Researcher: The target is a bacterial Mur ligase C-terminal domain-containing protein, and the binder is a nanobody. Residues are numbered sequentially along each chain.
Target sequence: MVAAISIALSVGVSLEDALTAAAAAAPVEGRLQRVGEGDDVAVVIDYAHTPDALERALAALIESKRNGAVWVVFGCGGDRDKGKRPEMGRIACRLADRVVVTSDNPRTEKPEQIVEDILRGCEDGSPLVEIDRAAAIAMAVAAAEQGDTVLIAGKGHEDYQEIQGARLPFSDLAHATESLSLRRAA
Starting nanobody, our first reference: DVQLQESGGGSVQAGGSLTLSCTASGLISNIIMIGWYRQAPGKERELIATIFARGQIIYKDSVQGRFIITRDNTGDNTKSTVTLQMNRLKPEDTAVYYCNTELRRRRRSTWGQGTRVTVSS

Modelled complex:
Amino acid sequence: MVAAISIALSVGVSLEDALTAAAAAAPVEGRLQRVGEGDDVAVVIDYAHTPDALERALAALIESKRNGAVWVVFGCGGDRDKGKRPEMGRIACRLADRVVVTSDNPRTEKPEQIVEDILRGCEDGSPLVEIDRAAAIAMAVAAAEQGDTVLIAGKGHEDYQEIQGARLPFSDLAHATESLSLRRAA
Amino acid sequence: DVQLQESGGGSVQAGGSLTLSCTASGLISNIIMIGWYRQAPGKERELIATIFARGQIIYKDSVQGRFIITRDNTGDNTKSTVTLQMNRLKPEDTAVYYCNTELRRRRRSTWGQGTRVTVSS
């Protein structure tokens, strides 16, 4: 953000225009969207689906937390780069206090195989596995203690899961919102 | 710092019922959730039912409506018992059943030997 603004100013773009462009670009990548308001846990949705993006998102949350644990709920896409899967697992298990591995868009692959690939990167961690993404979100939000932060990574504002050639309705935001509501009632 | 013991397995005909028990002892105040898992022959261990310290319960779809998890926190602060009532059992429920916990500070209890459930058609 700051580097992009500095470059724009050096080529004569006005500060106002540079800030407008950065704000428009920021919602597409690396945006950490807070879900809910006034809850005793922080739930954050992000588009991070690469090792570098996940590391940056987790590092930012770790730096900003007070004394709670950082959870990550994530999966990897099927029919996509398989090589990143162990690295995603390594980063999650190294940086987060709690890890829930779930589905993203399994496409034509078996979700279990994608999870197995992710788990190979988690040397000494003990991730929870829940392939049903809605249940994974519910689990993390229910188990989180006051002051914890839950990162739900990979889909951002995407409103579907792609499973065996079909796009089925699914929203991280909707499920996180419902899970926070259930947590308040408990 | 938390020890778990599973019990209650056995053989039953399809349509029957069994109750499994998981007794947790030690520093049970560190428990944030207790899960029931199962491992069928040749399959990965899967989480099927969870009860959280805050009282919420989550079931896997394959057992929803048939299995009931409950927790009995006795006045003895050193023990907690979690049961899994399994109704309308099917042959595909045949597995070794385990309980395990998530604990504070990124810890999990060790896996026990489990308790075997066999459902005959």

Modeller: Everything here about structure or binding is computed from models; none of it has been tested in the laboratory.

Researcher: Take the third CDR loop first. The variant carries two edits, leucine 103 to asparagine and arginine 106 to phenylalanine. How do they alter the interaction between binder and target?

Modeller: The interaction is predicted to be diminished. In the reference, Leu103 hydrogen-bonds through its backbone to the target's Arg98. The Arg106 side chain bonds to the backbone of the target's Ala96 and Asp97 and rests against Asp97. The variant gives no pose reliable enough to show replacement contacts. A likely factor is that phenylalanine's side chain cannot form hydrogen bonds as arginine's does, though the pair doesn't show which edit matters more. The reference stays as it was.

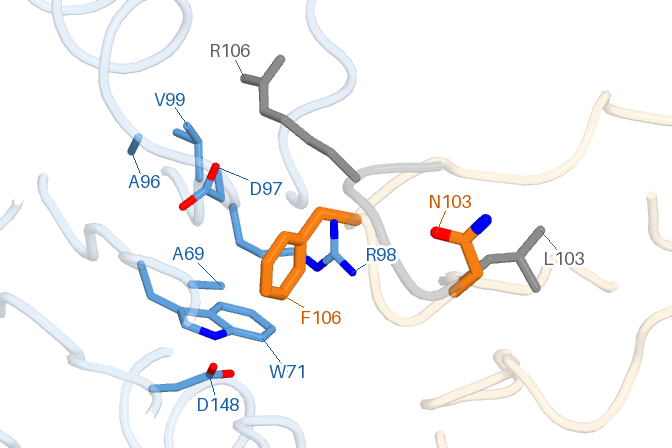
Leucine 103 to asparagine and arginine 106 to phenylalanine, laid onto the earlier design's pose near target residues Ala96, Asp97 and Arg98, with old side chains gray, new ones orange and target residues blue. These views use one predicted model apiece and draw its polar contacts as dashes; a bond that most other predictions lack is treated as absent in the text.

Researcher: Staying in that loop, does changing glutamate 102 to phenylalanine and arginine 108 to leucine leave binding affinity intact?

Modeller: No, affinity is predicted to drop. Glu102 forms a salt bridge with the target's Arg98 and also lies against Leu128. The Arg108 side chain hydrogen-bonds to the backbone of the target's Ser126. The new contacts can't be read with confidence, but both edits swap a charged side chain for one that can form neither a salt bridge nor a side-chain hydrogen bond, which may explain the loss. The reference is unchanged.

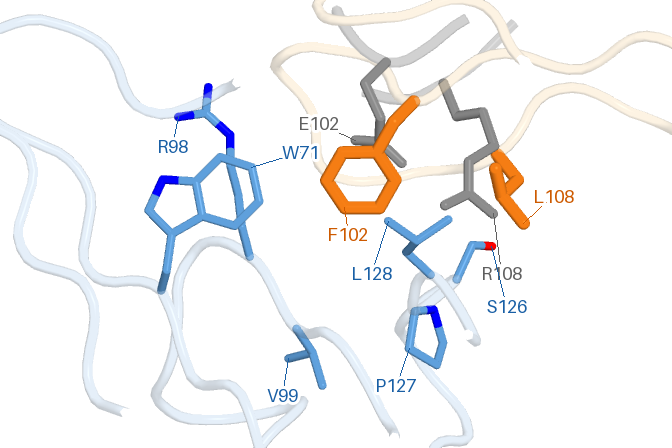
Glutamate 102 to phenylalanine and arginine 108 to leucine, near target residues Arg98, Ser126 and Leu128.

Researcher: Were the binder to carry three edits, glutamate 102 to tyrosine, leucine 103 to tyrosine and arginine 106 to phenylalanine, how would it fare?

Modeller: Likely worse than the reference. The contacts at stake are the Glu102 salt bridge with the target's Arg98, the Leu103 backbone bond to that same arginine, and the Arg106 side-chain bonds to the backbone of Ala96 and Asp97. The model doesn't settle on a pose for the variant. Three aromatic rings side by side may simply be too bulky here, and two charged groups go as well. The edits can't be told apart, and none is kept.

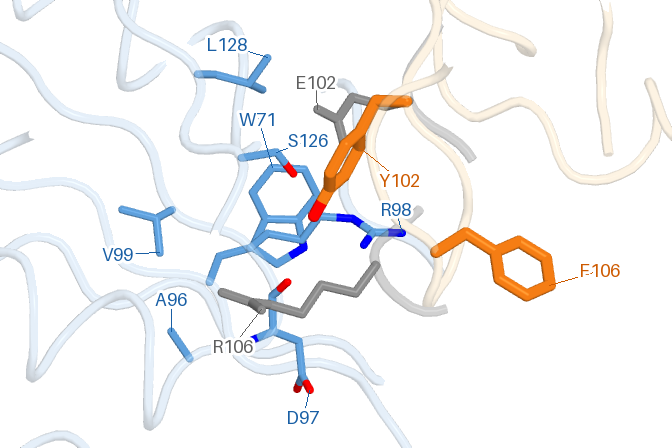
Glutamate 102 to tyrosine, leucine 103 to tyrosine and arginine 106 to phenylalanine, laid onto the earlier design's pose near target residues Ala96, Asp97, Arg98 and Leu128.

Researcher: Now the second CDR loop, with phenylalanine 52 to leucine and arginine 54 to glutamine. Up, down or flat?

Modeller: Down, by prediction. Phe52 sits against the target's Met139, Ala142 and Ala143. Arg54 lies along the target's Arg183, even though the two carry the same charge. The variant's own contacts are uncertain. Glutamine would remove that repulsion, yet the pair still scores as a loss, so the smaller, non-aromatic leucine may be filling the greasy patch less well. That remains a guess while the edits come together. The reference stands.

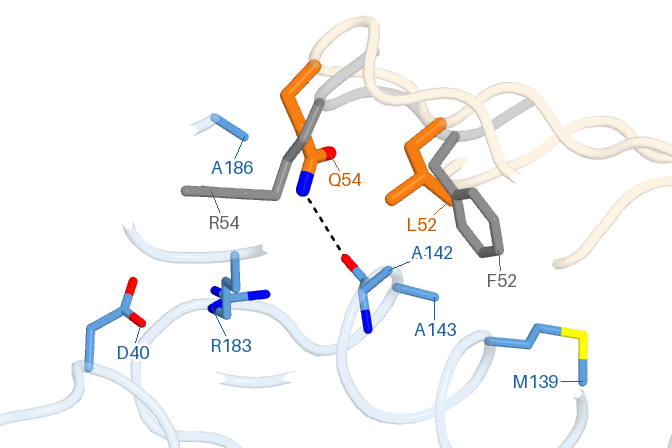
Phenylalanine 52 to leucine and arginine 54 to glutamine, near target residues Met139, Ala142, Ala143 and Arg183.

Researcher: Is the variant with a single edit, serine 109 to leucine, at the end of the third CDR loop, worth synthesizing if my goal is tighter binding?

Modeller: No, it probably binds worse. Ser109 has no steady contact with the target, and the leucine's position isn't predicted reliably. The contacts therefore don't explain the result. The reference keeps its serine.

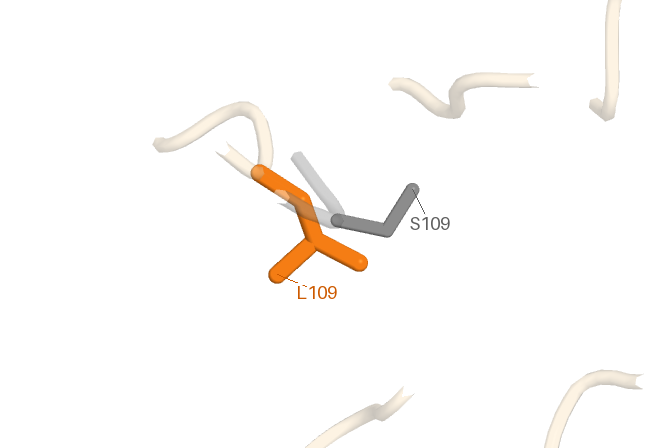
Serine 109 to leucine, with no target residue close enough to be drawn.

Researcher: In the first CDR loop, how does changing isoleucine 32 to leucine alter the interaction?

Modeller: It is predicted to be greatly enhanced. Ile32 rests on the target's Trp71 and Glu145. Leu32 keeps both and adds Ala143. The two side chains are equally greasy and equal in size, so the difference probably lies in shape, with leucine's branching reaching one more neighbor. The model also no longer places the binder's Asp61 near the target's Asp132, which removes a like-charge pairing. Leu32 is carried forward in the new reference.

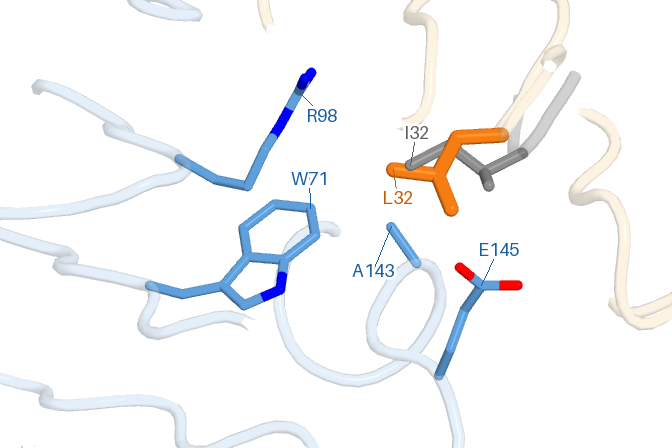
Isoleucine 32 to leucine, near target residues Trp71, Ala143 and Glu145.

Researcher: With Leu32 in place, does a variant carrying glutamine 56 to valine and serine 109 to leucine keep its affinity?

Modeller: No, affinity is predicted to drop sharply. Gln56, in the second CDR loop, touches the target's Ala142 and Ala186, while Ser109 still has no steady contact. Neither new side chain is placed with confidence. Valine is shorter than glutamine and has no polar group, so position 56 may be the sensitive one, but this pair can't settle it. The reference remains the Leu32 design.

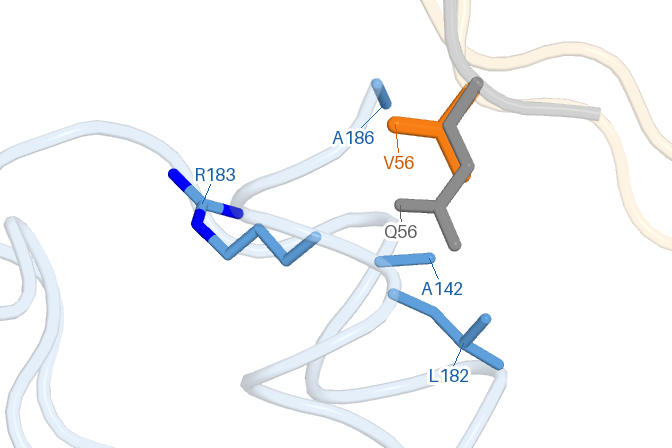
Glutamine 56 to valine, from the variant that also carries serine 109 to leucine, laid onto the earlier design's pose near target residues Ala142 and Ala186.

Researcher: Then take glutamine 56 to valine alone. How would that fare relative to the reference?

Modeller: Likely far worse. Here the edit stands by itself, so the predicted loss belongs to valine at position 56. The glutamine's contacts with the target's Ala142 and Ala186 are the ones at risk, and no dependable pose shows what valine does instead. Lost length and polarity are the plausible reasons. Gln56 stays.

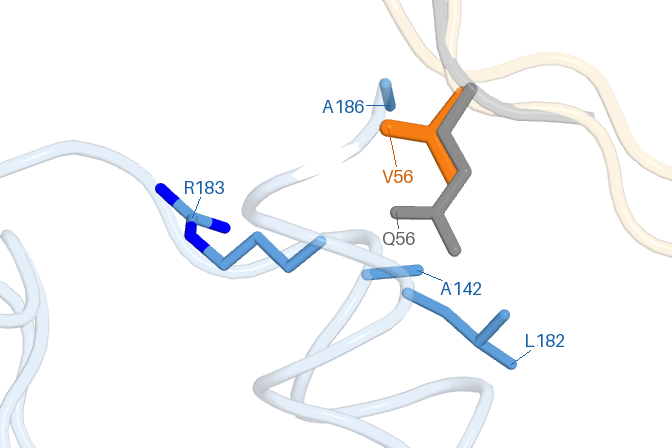
Glutamine 56 to valine as a single edit, laid onto the earlier design's pose near target residues Ala142, Leu182 and Ala186.

Researcher: What about going large? The variant has leucine 32 to isoleucine, methionine 33 to tryptophan and glutamine 56 to tryptophan. Up, down or flat?

Modeller: Down, and by a wide margin in the predictions. The first edit undoes Leu32, whose arrival from isoleucine was predicted to help greatly, so part of the loss may come from there. Met33, also in the first CDR loop, rests on the target's Leu128 and Met139, and Gln56 on Ala142 and Ala186. The model finds no trustworthy pose for the variant, so the share owed to either tryptophan is unknown. The reference is unchanged.

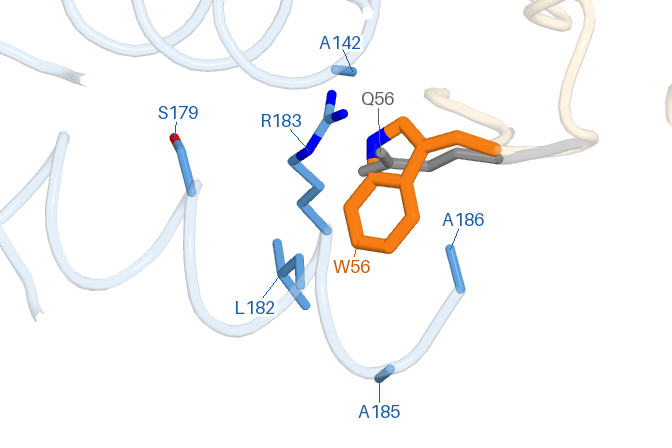
Glutamine 56 to tryptophan, from the variant that also carries leucine 32 to isoleucine and methionine 33 to tryptophan, laid onto the earlier design's pose near target residues Ala142, Leu182 and Ala186.

Researcher: Is a variant with isoleucine 58 to leucine, in the second CDR loop, and arginine 108 to glycine worth synthesizing for tighter binding?

Modeller: Yes, likely worth it; the predicted gain is large. Leu58 sits on the target's Ala138 just as Ile58 did. Arg108 gives up side-chain bonds to the backbone of Ser126 and Pro127, and Gly108 only grazes Gly125 and Ser126. Meanwhile the neighbors shift: Arg107 now bonds through its side chain to the backbone of Cys93, Arg106 trades side-chain bonds for a backbone bond to Arg98, and the binder's framework Glu44 meets the target's Glu112. Perhaps the tiny glycine gives the loop room to resettle, but the edits came as a pair. Both join the reference.

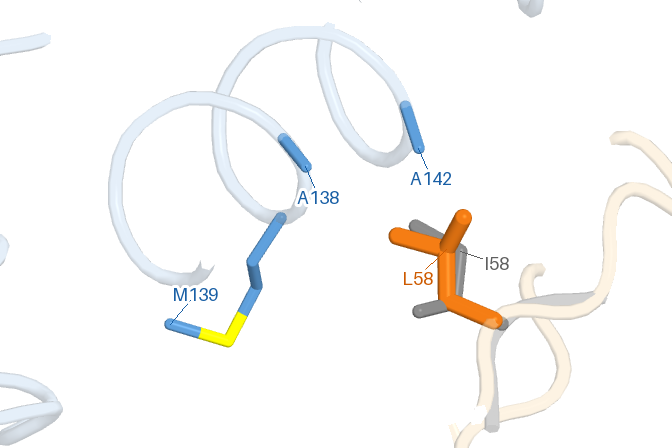
Isoleucine 58 to leucine, from the variant that also carries arginine 108 to glycine, near target residues Ala138, Met139 and Ala142.

Researcher: From that reference, how do glutamate 102 to leucine, arginine 106 to lysine and serine 109 to leucine together alter the interaction?

Modeller: It is predicted to be enhanced. Leu102 loses the salt bridge with the target's Arg98 but still lies against Arg98 and Leu128. Lys106 keeps the backbone bond to Arg98, and residue 109 barely reaches Leu128 before or after. Elsewhere, Arg54 gains a salt bridge with the target's Asp40, while Leu32 lets go of Trp71 and Ala143. Greasy Leu102 beside Leu128 may help, but the three edits can't be separated. Leucine 109 was predicted to hurt in the starting design, so its effect may depend on its surroundings. All three edits are carried forward.

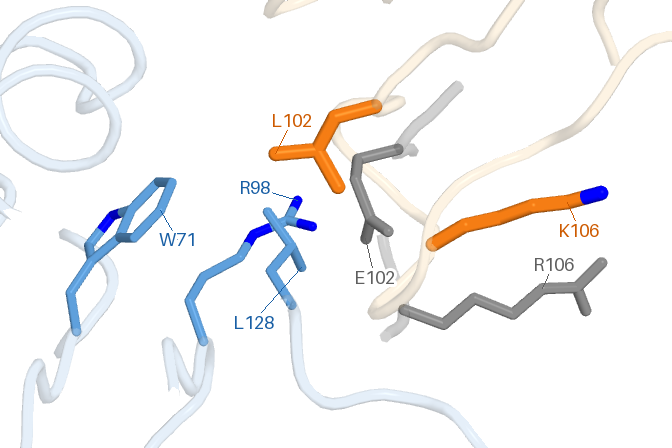
Glutamate 102 to leucine and arginine 106 to lysine, from the variant that also carries serine 109 to leucine, near target residues Arg98 and Leu128.

Researcher: Does the next variant, with leucine 32 to glutamate, phenylalanine 52 to tyrosine and arginine 107 to lysine, hold its affinity?

Modeller: No, affinity is predicted to fall steeply. Glu32 gains a salt bridge with the target's Arg98 but sits against Glu145, acid beside acid. Tyr52 keeps Ala142 and Ala143 but loses Met139. Arg107 had bonded through its side chain to the backbone of Cys93, Ala96 and Asp97, and through its own backbone to Arg98; Lys107 retains only the Cys93 bond. The repulsion at Glu145 and the thinner bonding at 107 both look costly, though their shares are unknown. The reference stays put.

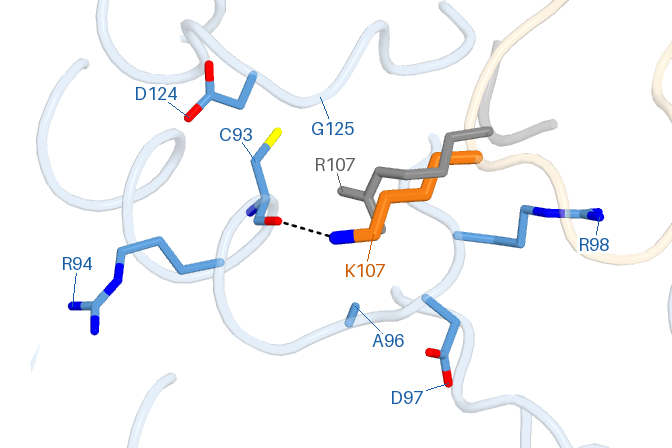
Arginine 107 to lysine, from the variant that also carries leucine 32 to glutamate and phenylalanine 52 to tyrosine, near target residues Cys93, Ala96, Asp97 and Arg98.

Researcher: Were the binder to carry leucine 58 to isoleucine and lysine 106 to arginine, returning both positions to their starting residues, how would it fare?

Modeller: Likely on par with the reference. Ile58 rests on the target's Ala138, where Leu58 only grazes Ala135, Ala138 and Met139. Arg106 makes the same backbone bond to Arg98 as Lys106. Each swap preserves the character of the side chain, greasy for greasy and positive for positive, which fits a flat result, although two small opposing effects could also cancel. The reference keeps Leu58 and Lys106.

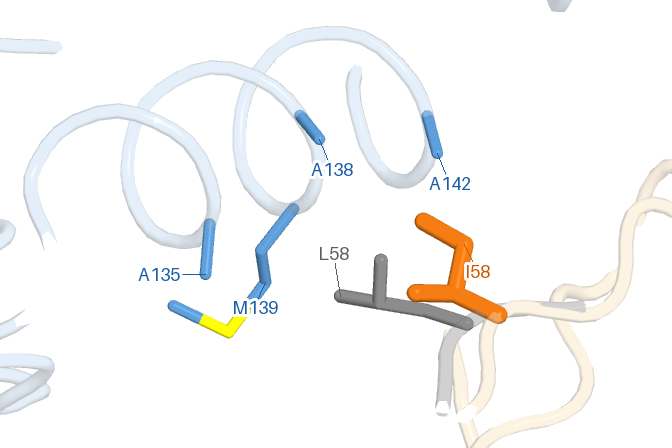
Leucine 58 to isoleucine, from the variant that also carries lysine 106 to arginine, near target residues Ala135, Ala138 and Met139.

Researcher: Glutamine 56 to tryptophan, this time alone. Up, down or flat?

Modeller: Down, by prediction. Gln56 now touches only the target's Leu182, whereas Trp56 spreads over Ala138, Ala142, Ser179, Leu182 and Arg183. More contact goes with a weaker prediction, so the contacts don't explain it; a bulky ring may cost more in fit than it gains in surface. Gln56 remains.

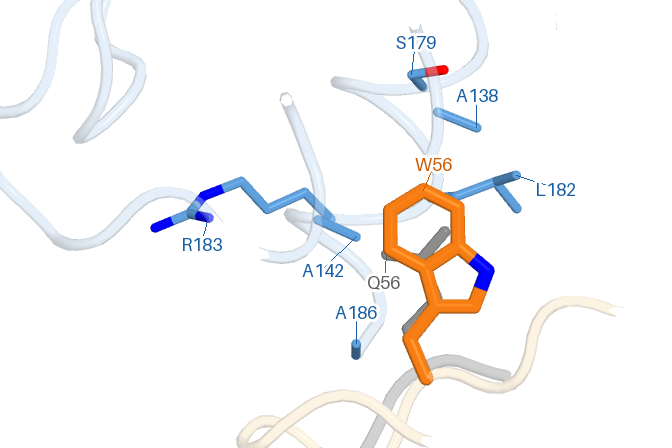
Glutamine 56 to tryptophan as a single edit, near target residues Ala138, Ala142, Ser179, Leu182 and Arg183.

Researcher: Is a variant with lysine 106 to threonine and glycine 108 to tyrosine worth making for tighter binding?

Modeller: No, it probably binds worse. Thr106 keeps the backbone bond to the target's Arg98, and Tyr108 covers Cys93, Asp124, Gly125, Ser126 and Pro127. But Leu103 loses its backbone bond to Arg98, and Arg107 loses its side-chain bond to the backbone of Asp97. The large tyrosine may be disturbing its neighbors, though the threonine can't be ruled out. The reference is not replaced.

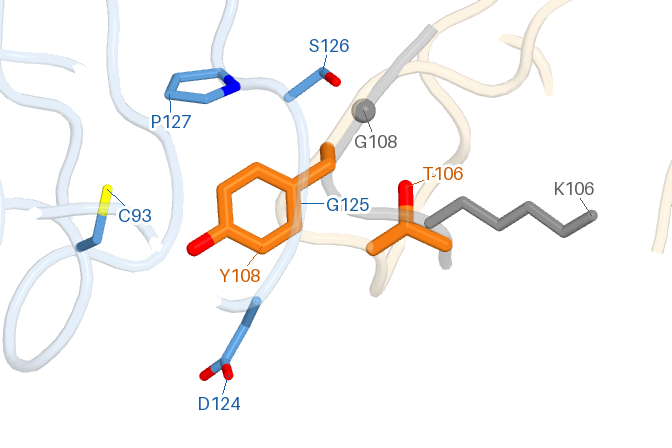
Lysine 106 to threonine and glycine 108 to tyrosine, near target residues Cys93, Asp124, Gly125, Ser126 and Pro127.

Researcher: So which design finishes as the overall best?

Modeller: The reference that carries Leu32, Leu58, Leu102, Lys106, Gly108 and Leu109. It is predicted to bind far better than the starting nanobody.
Final sequence: DVQLQESGGGSVQAGGSLTLSCTASGLISNILMIGWYRQAPGKERELIATIFARGQILYKDSVQGRFIITRDNTGDNTKSTVTLQMNRLKPEDTAVYYCNTLLRRKRGLTWGQGTRVTVSS

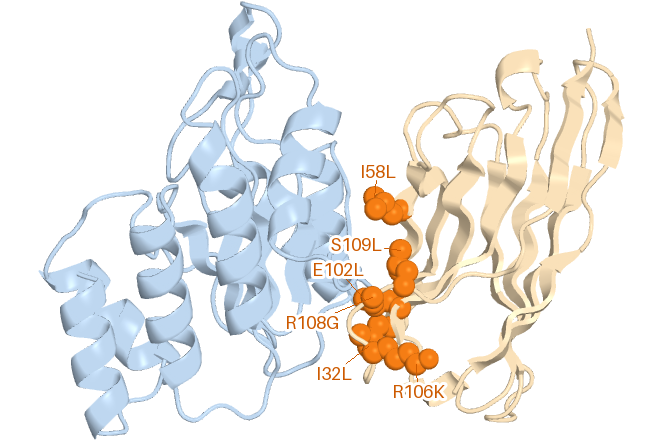
The whole final complex, with the target pale blue, the binder pale orange and the side chains that differ from the start shown as orange spheres.

Researcher: What, then, does this target want from a binder?

Modeller: The predictions favor a greasy surface flanked by well-placed positive charges. At position 32, leucine is preferred to isoleucine, and an acid looks risky beside the target's Glu145. Met33 and Phe52 cover Met139, with Phe52 also reaching Ala142 and Ala143; their replacements appeared only in losing combinations, so keeping them is the cautious choice. Position 58 seems to accept either leucine or isoleucine.

Researcher: And the polar and charged positions?

Modeller: Keep Gln56: valine and tryptophan were each predicted to hurt on their own, so neither a short greasy side chain nor a bulky aromatic one suits it. Arg54 pairs with the target's Asp40 and Arg104 with Glu145, although Arg104 was never varied. Arg107 holds the backbone of Cys93, Ala96 and Asp97, and lysine kept less of that.

Researcher: What about the rest of the third CDR loop?

Modeller: Leu103 and residue 106 reach Arg98 through their backbones, so the loop's shape matters as well as its side chains. Lysine or arginine suits 106, while phenylalanine and threonine appeared only in losing combinations. At 102, leucine sits in the best design and glutamate served earlier ones, whereas the aromatic versions lost in company. Small Gly108 is favored over bulky tyrosine, again with doubt because the edits were paired. Leucine 109 depends on context. Above all, avoid judging an edit by contact count alone: Trp56 touched more of the target and was still predicted to bind worse.